Tuning a minibinder against an ABC transporter ATP-binding protein

The target is an ABC transporter ATP-binding protein, or possibly one domain of it: MINYKRHRRAVERLYEDKCTISRMVDVVKPSGEKRKELQAVYTDQSCKLSQKALASNGQTETANNIAYETKLFIAPEMEIRQGDTIEVTRYGRMLKFIAGEPFVYGSHQEVSMQRKGKA

The starting binder is a helical miniprotein of 69 residues: SKQLYKEVLEKMKGMTFDERGDYVKELKKQKNLSDDFIDFIADVMIDAAKKIPDFTQVVKAFPQVYKNN

In silico complex, binder last:
Amino acid sequence: MINYKRHRRAVERLYEDKCTISRMVDVVKPSGEKRKELQAVYTDQSCKLSQKALASNGQTETANNIAYETKLFIAPEMEIRQGDTIEVTRYGRMLKFIAGEPFVYGSHQEVSMQRKGKA
Amino acid sequence: SKQLYKEVLEKMKGMTFDERGDYVKELKKQKNLSDDFIDFIADVMIDAAKKIPDFTQVVKAFPQVYKNN
């Protein structure tokens, strides 16, 4: 049996990143006009951005074609939905991602992500 | 004892992250470890965890520190 409370605390000590999670919501303007607007639903959340090489290192045809599995590790209480915009900041550098399907565990959740627009 | 703390620290520094998980599992079978000692082990593993780019490996290994036998 895993002591999830202590495990969670240990893992959270490694959360060096911050993120803002946003999603499109329906808003009604004062004129009565209905629009979809991107709104932050969670801000300034402690998290860990993780990347895993999907192919054997050194087997890429070029360095810029290495495929990565990108995941967010974050507290399990937040309701993250596929399609959410996730802005992750590490030491002042910000990257944008689109959330995939989350998997929730006792100590955390893991959210697969794709980079939003290759720069 | 103080000697056990030093011995564990030196051994774990020479190990890969997966080896550290296995070492902790074996140590817990041989000894009744206090919560304070287990938190010390977690601290040592956190130092190594910062070097692991695939955080999934880190999250898989940490439960061994806190798993009840």
């Amino acid at each position: 049996m895993i002591n999830y409370k202590r495990h969670r605390r240990a893992v959270e000590r490694l959360y060096e990143d911050k993120c803002t999670i946003s999603r499109m919501v329906d808003v009604v303007k004062p004129s009565g006009e209905k629009r979809k607007e991107l709104q932050a639903v969670y801000t300034d959340q402690s998290c860990k951005l993780s990347q895993k090489a999907l192919a054997s290192n050194g087997q890429t045809e070029t360095a810029n074609n290495i495929a990565y599995e990108t995941k967010l590790f974050i507290a399990p209480e937040m309701e993250i939905r596929q399609g959410d915009t996730i802005e992750v900041t590490r030491y002042g550098r910000m990257l944008k991602f689109i959330a995939g399907e989350p998997f929730v565990y006792g100590s955390h959740q893991e959210v697969s992500m794709q980079r939003k627009g290759k720069a | 004892s103080k000697q056990l703390y030093k011995e564990v620290l030196e051994k774990m520094k020479g190990m890969t992250f997966d080896e550290r998980g296995d070492y902790v599992k074996e140590l817990k079978k041989q000894k009744n470890l206090s919560d304070d000692f287990i938190d010390f082990i977690a601290d040592v593993m956190i130092d190594a965890a910062k070097k692991i780019p695939d955080f999934t490996q880190v999250v898989k290994a940490f439960p061994q520190v806190y798993k009840n036998n």

The site on the target includes helical residues Y4, R6, H7, A10, V11, R13 and L14, strand residues K48, S50, Q51, K52, K71, F73 and E110, and loop residues M1, I2, N3, Y15 and H108. All structures and outcomes here are computed, and none has been confirmed by experiment.

Each step makes one replacement in the template, meaning the best binder so far. The first template is the starting binder, which has no reliable modelled placement on the target.

Problem: Step 1 makes N69Q at the binder's C-terminus. What does a longer amide side chain do there?

Solution: The replacement is predicted to be harmless, and the template stays. Glutamine keeps the chemistry of asparagine, and neither version settles into a definite position on the target.

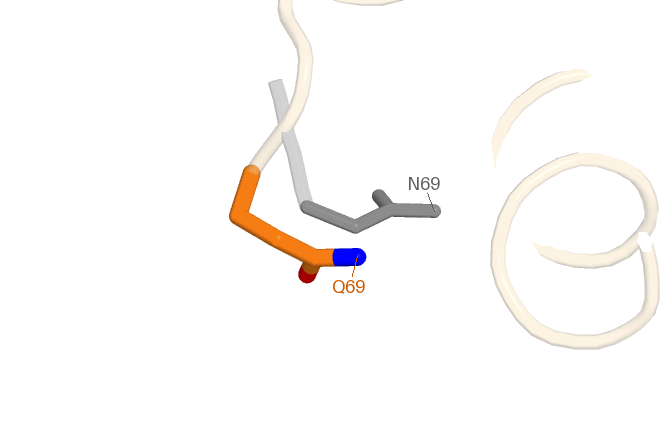
N69Q, with the old binder overlaid on the new pose and no target residue near enough to draw; close-ups show the old side chain in gray, the new in orange and target residues in blue. The close-ups each come from a single predicted structure, whose polar contacts are dashed; the text follows the consensus of the predictions, so the two can differ.

Problem: Step 2 tries F55W in the binder's fourth helix. How does a larger aromatic ring fare?

Solution: It is predicted to be harmful, so F55 stays. Tryptophan needs more room and adds a polar NH, but with the placement uncertain for both binders, no particular contact can be blamed.

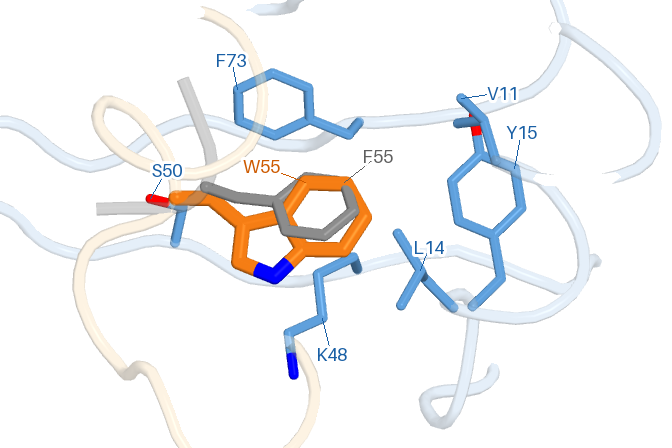
F55W with target residues V11, L14, Y15, K48, S50 and F73.

Problem: What happens in step 3, when A49L adds hydrophobic bulk to the third helix?

Solution: The prediction is that it is harmful, and the template keeps A49. Leucine suits helices, though it may crowd a space sized for a methyl group. That is a guess, as neither binder docks convincingly.

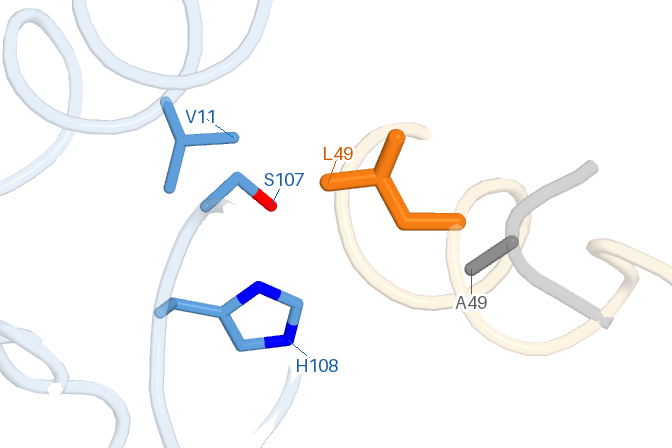
A49L, with the old binder overlaid on the new pose, and target residues V11, S107 and H108.

Problem: Step 4 makes V58M in the fourth helix. What comes of trading a short, branched side chain for a long, flexible one?

Solution: This is predicted to be harmful and is dropped. Both residues are hydrophobic, so shape may be what matters, but there is no trustworthy interface to check this against.

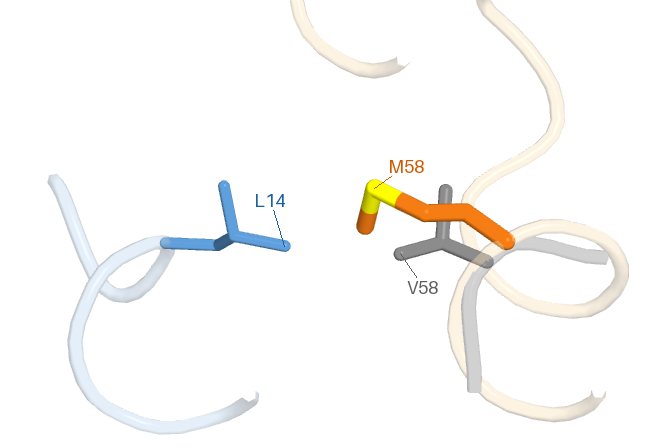
V58M with target L14.

Problem: In step 5, N68S shortens a polar side chain in the binder's tail. Does it matter?

Solution: The change is predicted to be harmless, and with nothing gained, N68 remains. Both residues are comfortable in a flexible, exposed segment, and the binding position is still unresolved.

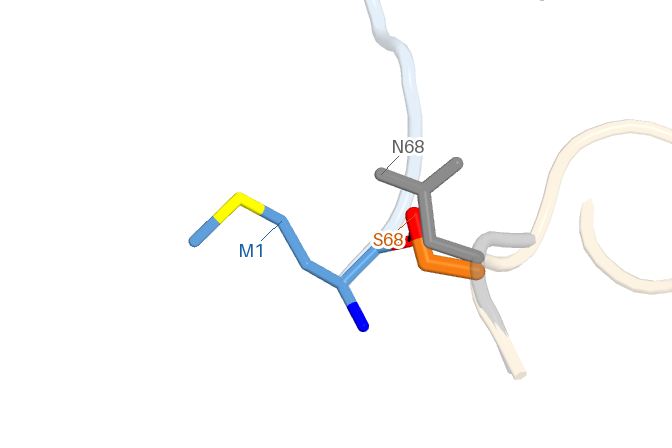
N68S with target M1.

Problem: Step 6 is Y66D, in the fourth helix. What follows when a small acid takes the place of an aromatic ring?

Solution: Aspartate is predicted to be harmless here, and the template is unchanged. This says little about the value of the ring, because a binder without a settled position has no dependable contacts to lose.

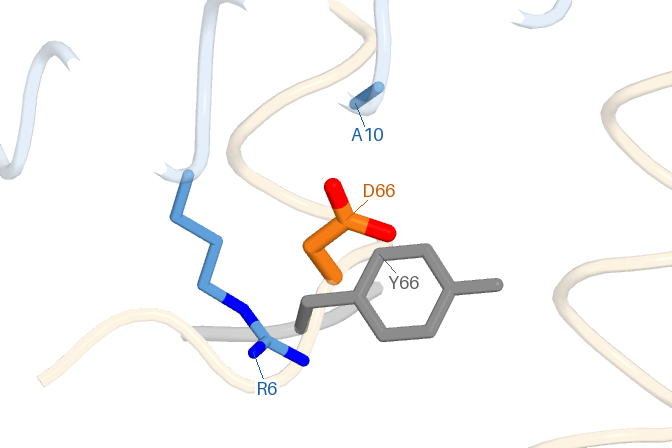
Y66D, with the old binder overlaid on the new pose, and target residues R6 and A10.

Problem: Step 7 tries V58I. How does isoleucine compare with valine in the fourth helix?

Solution: It is predicted to be harmless, and V58 is retained. Isoleucine shares valine's branch next to the backbone, which methionine lacks. The position may prefer that shape, although none of these binders is placed firmly enough to show why.

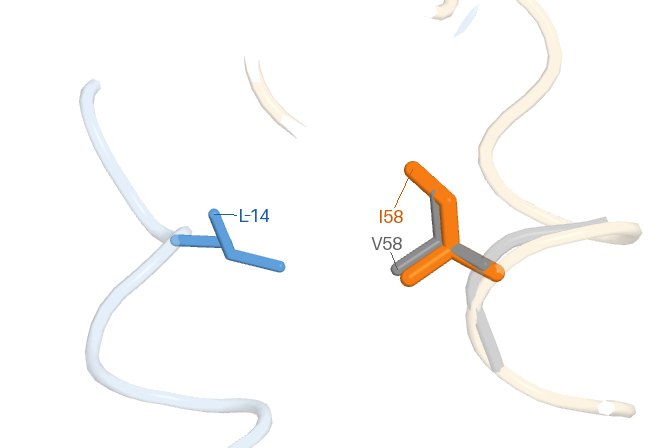
V58I with target L14.

Problem: What does D39E, which lengthens an acid in the third helix, do in step 8?

Solution: The longer acid is predicted to be harmless, leaving the template as it is. The negative charge is preserved, and the binder still has no clear seat on the target.

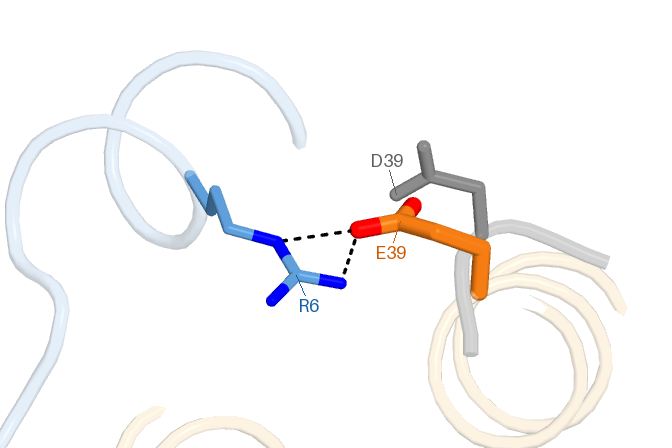
D39E with target R6.

Problem: Step 9 trims a hydrophobic side chain in the fourth helix with V59A. What is the effect?

Solution: The trim is predicted to be harmless and is not carried forward. Alanine offers less packing surface but favors a helix more than valine does. With docking uncertain, neither effect can be traced.

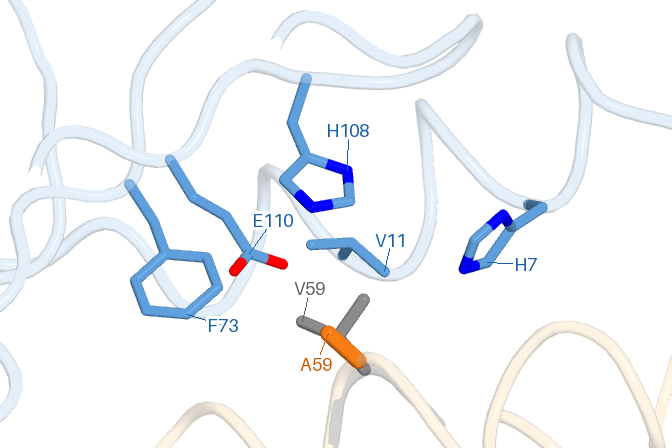
V59A with target residues H7, V11, F73, H108 and E110.

Problem: In step 10, D35Y exchanges an acid for an aromatic ring in the third helix. How does the binder respond?

Solution: This too is predicted to be harmless, and D35 stays. Despite the different charge and size, the binder remains without a well-defined position.

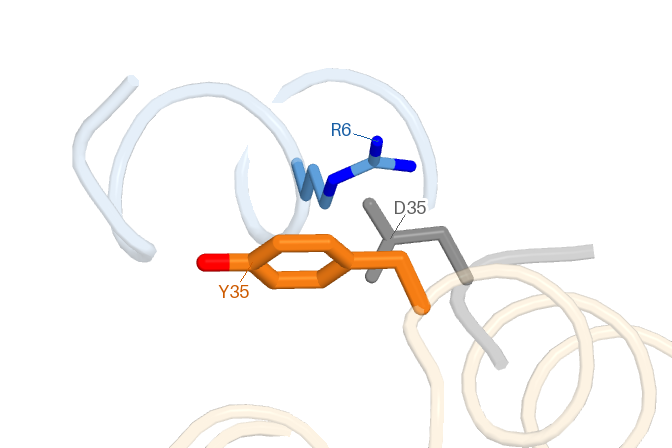
D35Y with target R6.

Problem: Step 11 makes D54E in the loop before the fourth helix. What does an extra methylene do here?

Solution: It is predicted to be harmful, so the template keeps D54. An aspartate just before a helix often caps it by hydrogen bonding to the backbone, which glutamate does less well. That could be the cause, but no reliable contacts are available to explain the result.

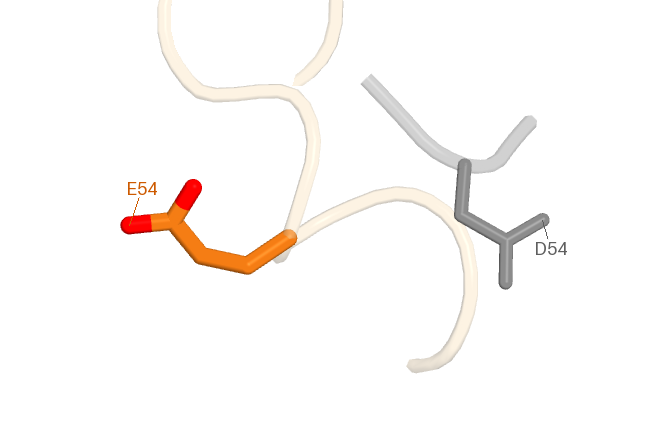
D54E, with the old binder overlaid on the new pose and no target residue within drawing range.

Problem: Step 12 tries Y66N. How does a small neutral amide do in place of the tyrosine?

Solution: Asparagine is predicted to be harmful and is set aside. Losing the ring cannot be the whole reason, since the similarly sized aspartate was tolerated. The uncertain placements leave the difference unexplained.

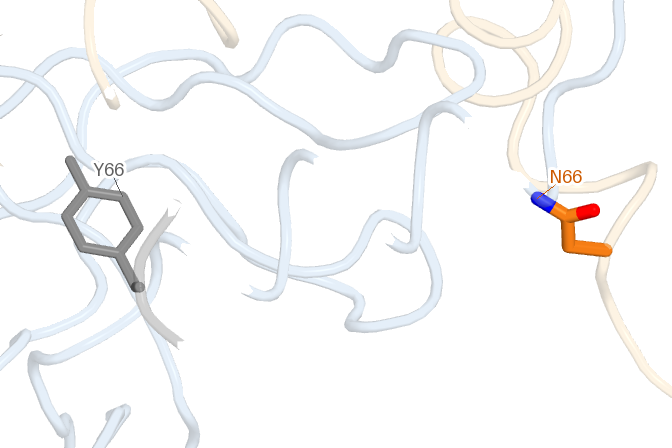
Y66N, with the old binder overlaid on the new pose and no target residue close by.

Problem: Step 13 makes P63K within the fourth helix. What happens when a proline gives way to a long, basic residue?

Solution: The replacement is predicted to be very helpful, and this binder becomes the template. Where the proline version had no dependable placement, the new one docks in a defined way. K63 rests against target I2 and H7, and its backbone forms a hydrogen bond with H7.

Proline lacks a backbone NH and tends to bend a helix, so removing it may let this one lie properly against the target. Lysine also brings a long hydrocarbon stem suited to packing on isoleucine and histidine. With no other residue tried here, these explanations cannot be separated.

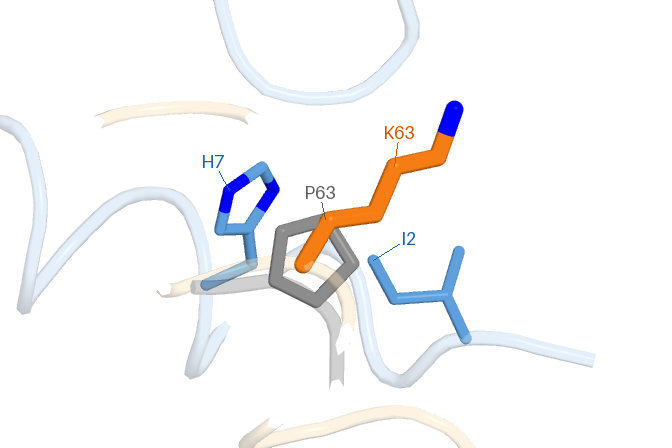
P63K with target residues I2 and H7.

Problem: In step 14, A42I puts a larger hydrophobic residue in the third helix. What does it change?

Solution: It is predicted to be helpful and joins P63K in the template. A42 had no consistent contact with the target, whereas I42 just grazes target A10 and R13. Elsewhere, the hydrogen bond from the binder's D35 backbone to target R6 disappears, as do the packing of binder A49 on target L14 and the bond between the backbones of binder Y66 and target N3.

Such light contact does not readily account for the gain. Isoleucine may fill space at the edge of the interface or steady the binder's own helices.

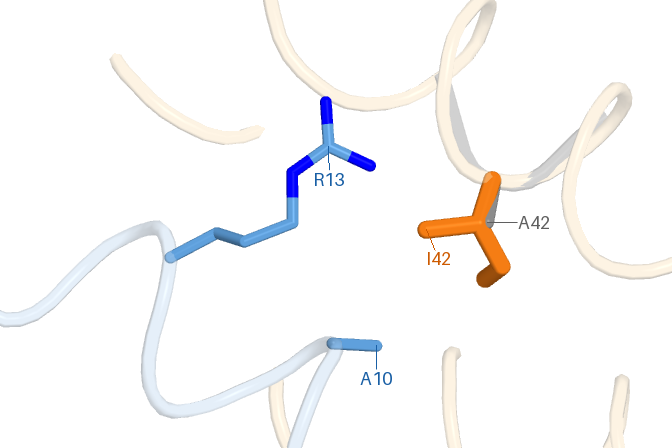
A42I with target residues A10 and R13.

Problem: Step 15 repeats N69Q, now on the template carrying A42I+P63K. What does it do in this setting?

Solution: Again it is predicted to be harmless, and N69 stays. Neither amide makes lasting contact with the target, which probably explains the indifference.

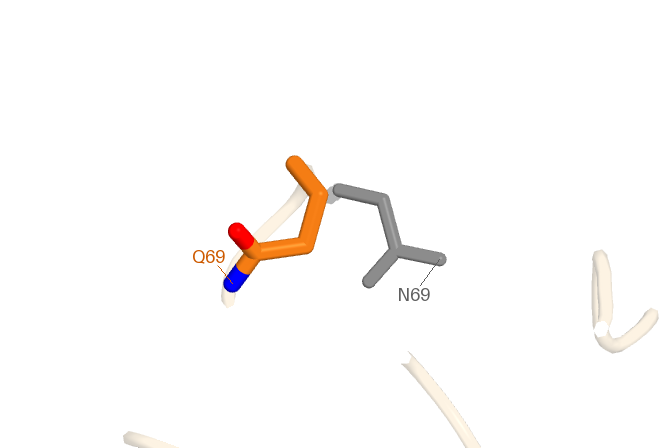
N69Q, with no target residue near enough to be shown.

Problem: Step 16 enlarges a ring in the fourth helix with Y66W. How does tryptophan compare with tyrosine?

Solution: Tryptophan is predicted to be harmful, and Y66 is kept. The tyrosine lies against target R6, H7 and A10. Tryptophan still meets R6 and H7 but touches N3 instead of A10, while binder A49 regains contact with target L14. The larger ring may fit less well into the space beside the small A10.

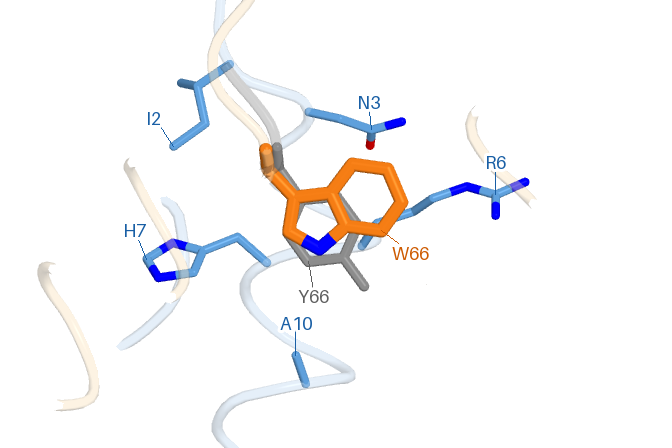
Y66W with target residues I2, N3, R6, H7 and A10.

Problem: In step 17, Y66E places an acid near target R6 and H7. What results?

Solution: The replacement is predicted to be very harmful, so the template stands. E66 packs against R6 and H7, forms a salt bridge with R6, and hydrogen bonds to both the side chain and backbone of H7. Binder I38 also gains contact with R6. However, position 66 no longer reaches A10, the backbones of binder V59 and K63 lose their bonds to H7, and the backbone of binder N68 parts from that of target M1.

Glutamate seems to draw H7 away from its existing partners, so attractive local bonds come at the expense of the wider fit. The tolerance of Y66D was seen on a template with no settled interface to disrupt.

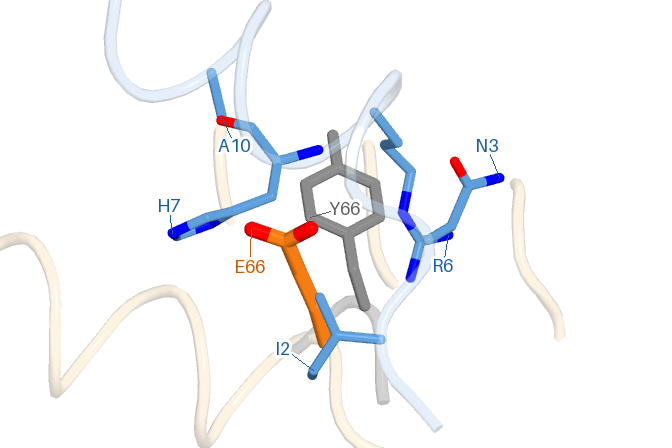
Y66E with target residues I2, N3, R6, H7 and A10.

Problem: Step 18 adds a hydroxyl to a ring in the fourth helix through F62Y. What is the consequence?

Solution: It is predicted to be harmful, and F62 remains. Both rings sit on target A10, V11 and L14. With tyrosine, the backbone bond between binder Y66 and target N3 returns, but binder I46 loses its packing on target R13 and L14. This nonpolar patch offers a hydroxyl little, and making room for it may shift the neighboring helix.

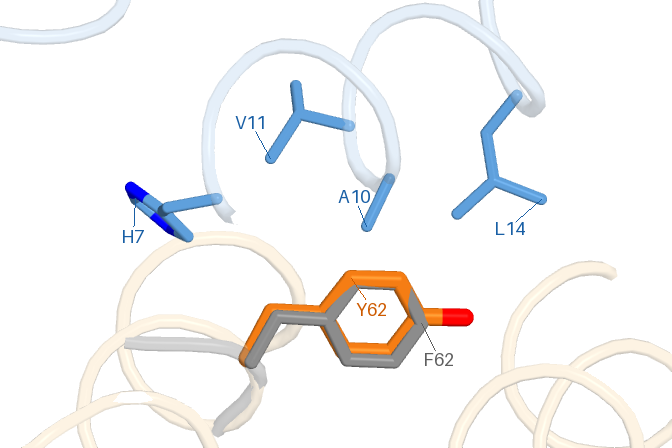
F62Y with target residues H7, A10, V11 and L14.

The best design overall carries A42I+P63K. It is predicted to be far better than the start and has a confidently modelled interface. Its sequence is: SKQLYKEVLEKMKGMTFDERGDYVKELKKQKNLSDDFIDFIIDVMIDAAKKIPDFTQVVKAFKQVYKNN

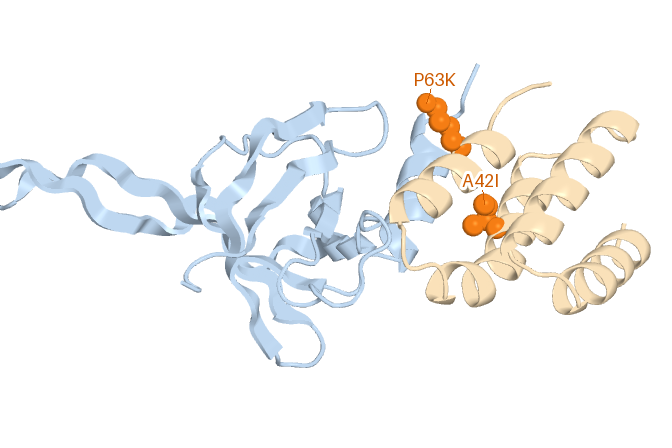
The whole final complex, with the target in pale blue, the binder in pale orange and the side chains that differ from the start as orange spheres.

The predictions favor a binder that covers the target's N-terminal helix with nonpolar side chains. Binder F62 sits on target A10, V11 and L14, and binder F55 meets V11, L14, Y15, K48 and F73. Binder V59 packs on target V11 and F73, while I46 and K50 help cover L14, with I46 also touching R13. Position 66 does best with tyrosine, spanning target R6, H7 and A10, and position 42 does better with isoleucine than alanine.

Lysine in place of proline at binder position 63 brings the largest predicted gain. It lies against target H7 and, along with binder K67, against I2. Backbone hydrogen bonds also hold the modelled interface together, running from binder V59 and K63 to target H7, from P53 and F55 to S50, and from N68 to M1.

Around this core, binder acids pair with the target's basic residues: D35 and D39 with R6, D43 with R13, and D54 with K52. None was varied after the binder found its position, so their individual worth is untested.

The predictions argue against proline at 63, a hydroxyl on the ring at 62, and tryptophan or glutamate at 66, even though the glutamate makes a salt bridge. F55W, A49L, V58M, D54E and Y66N are also disfavored, on the weaker evidence of binders with no settled placement.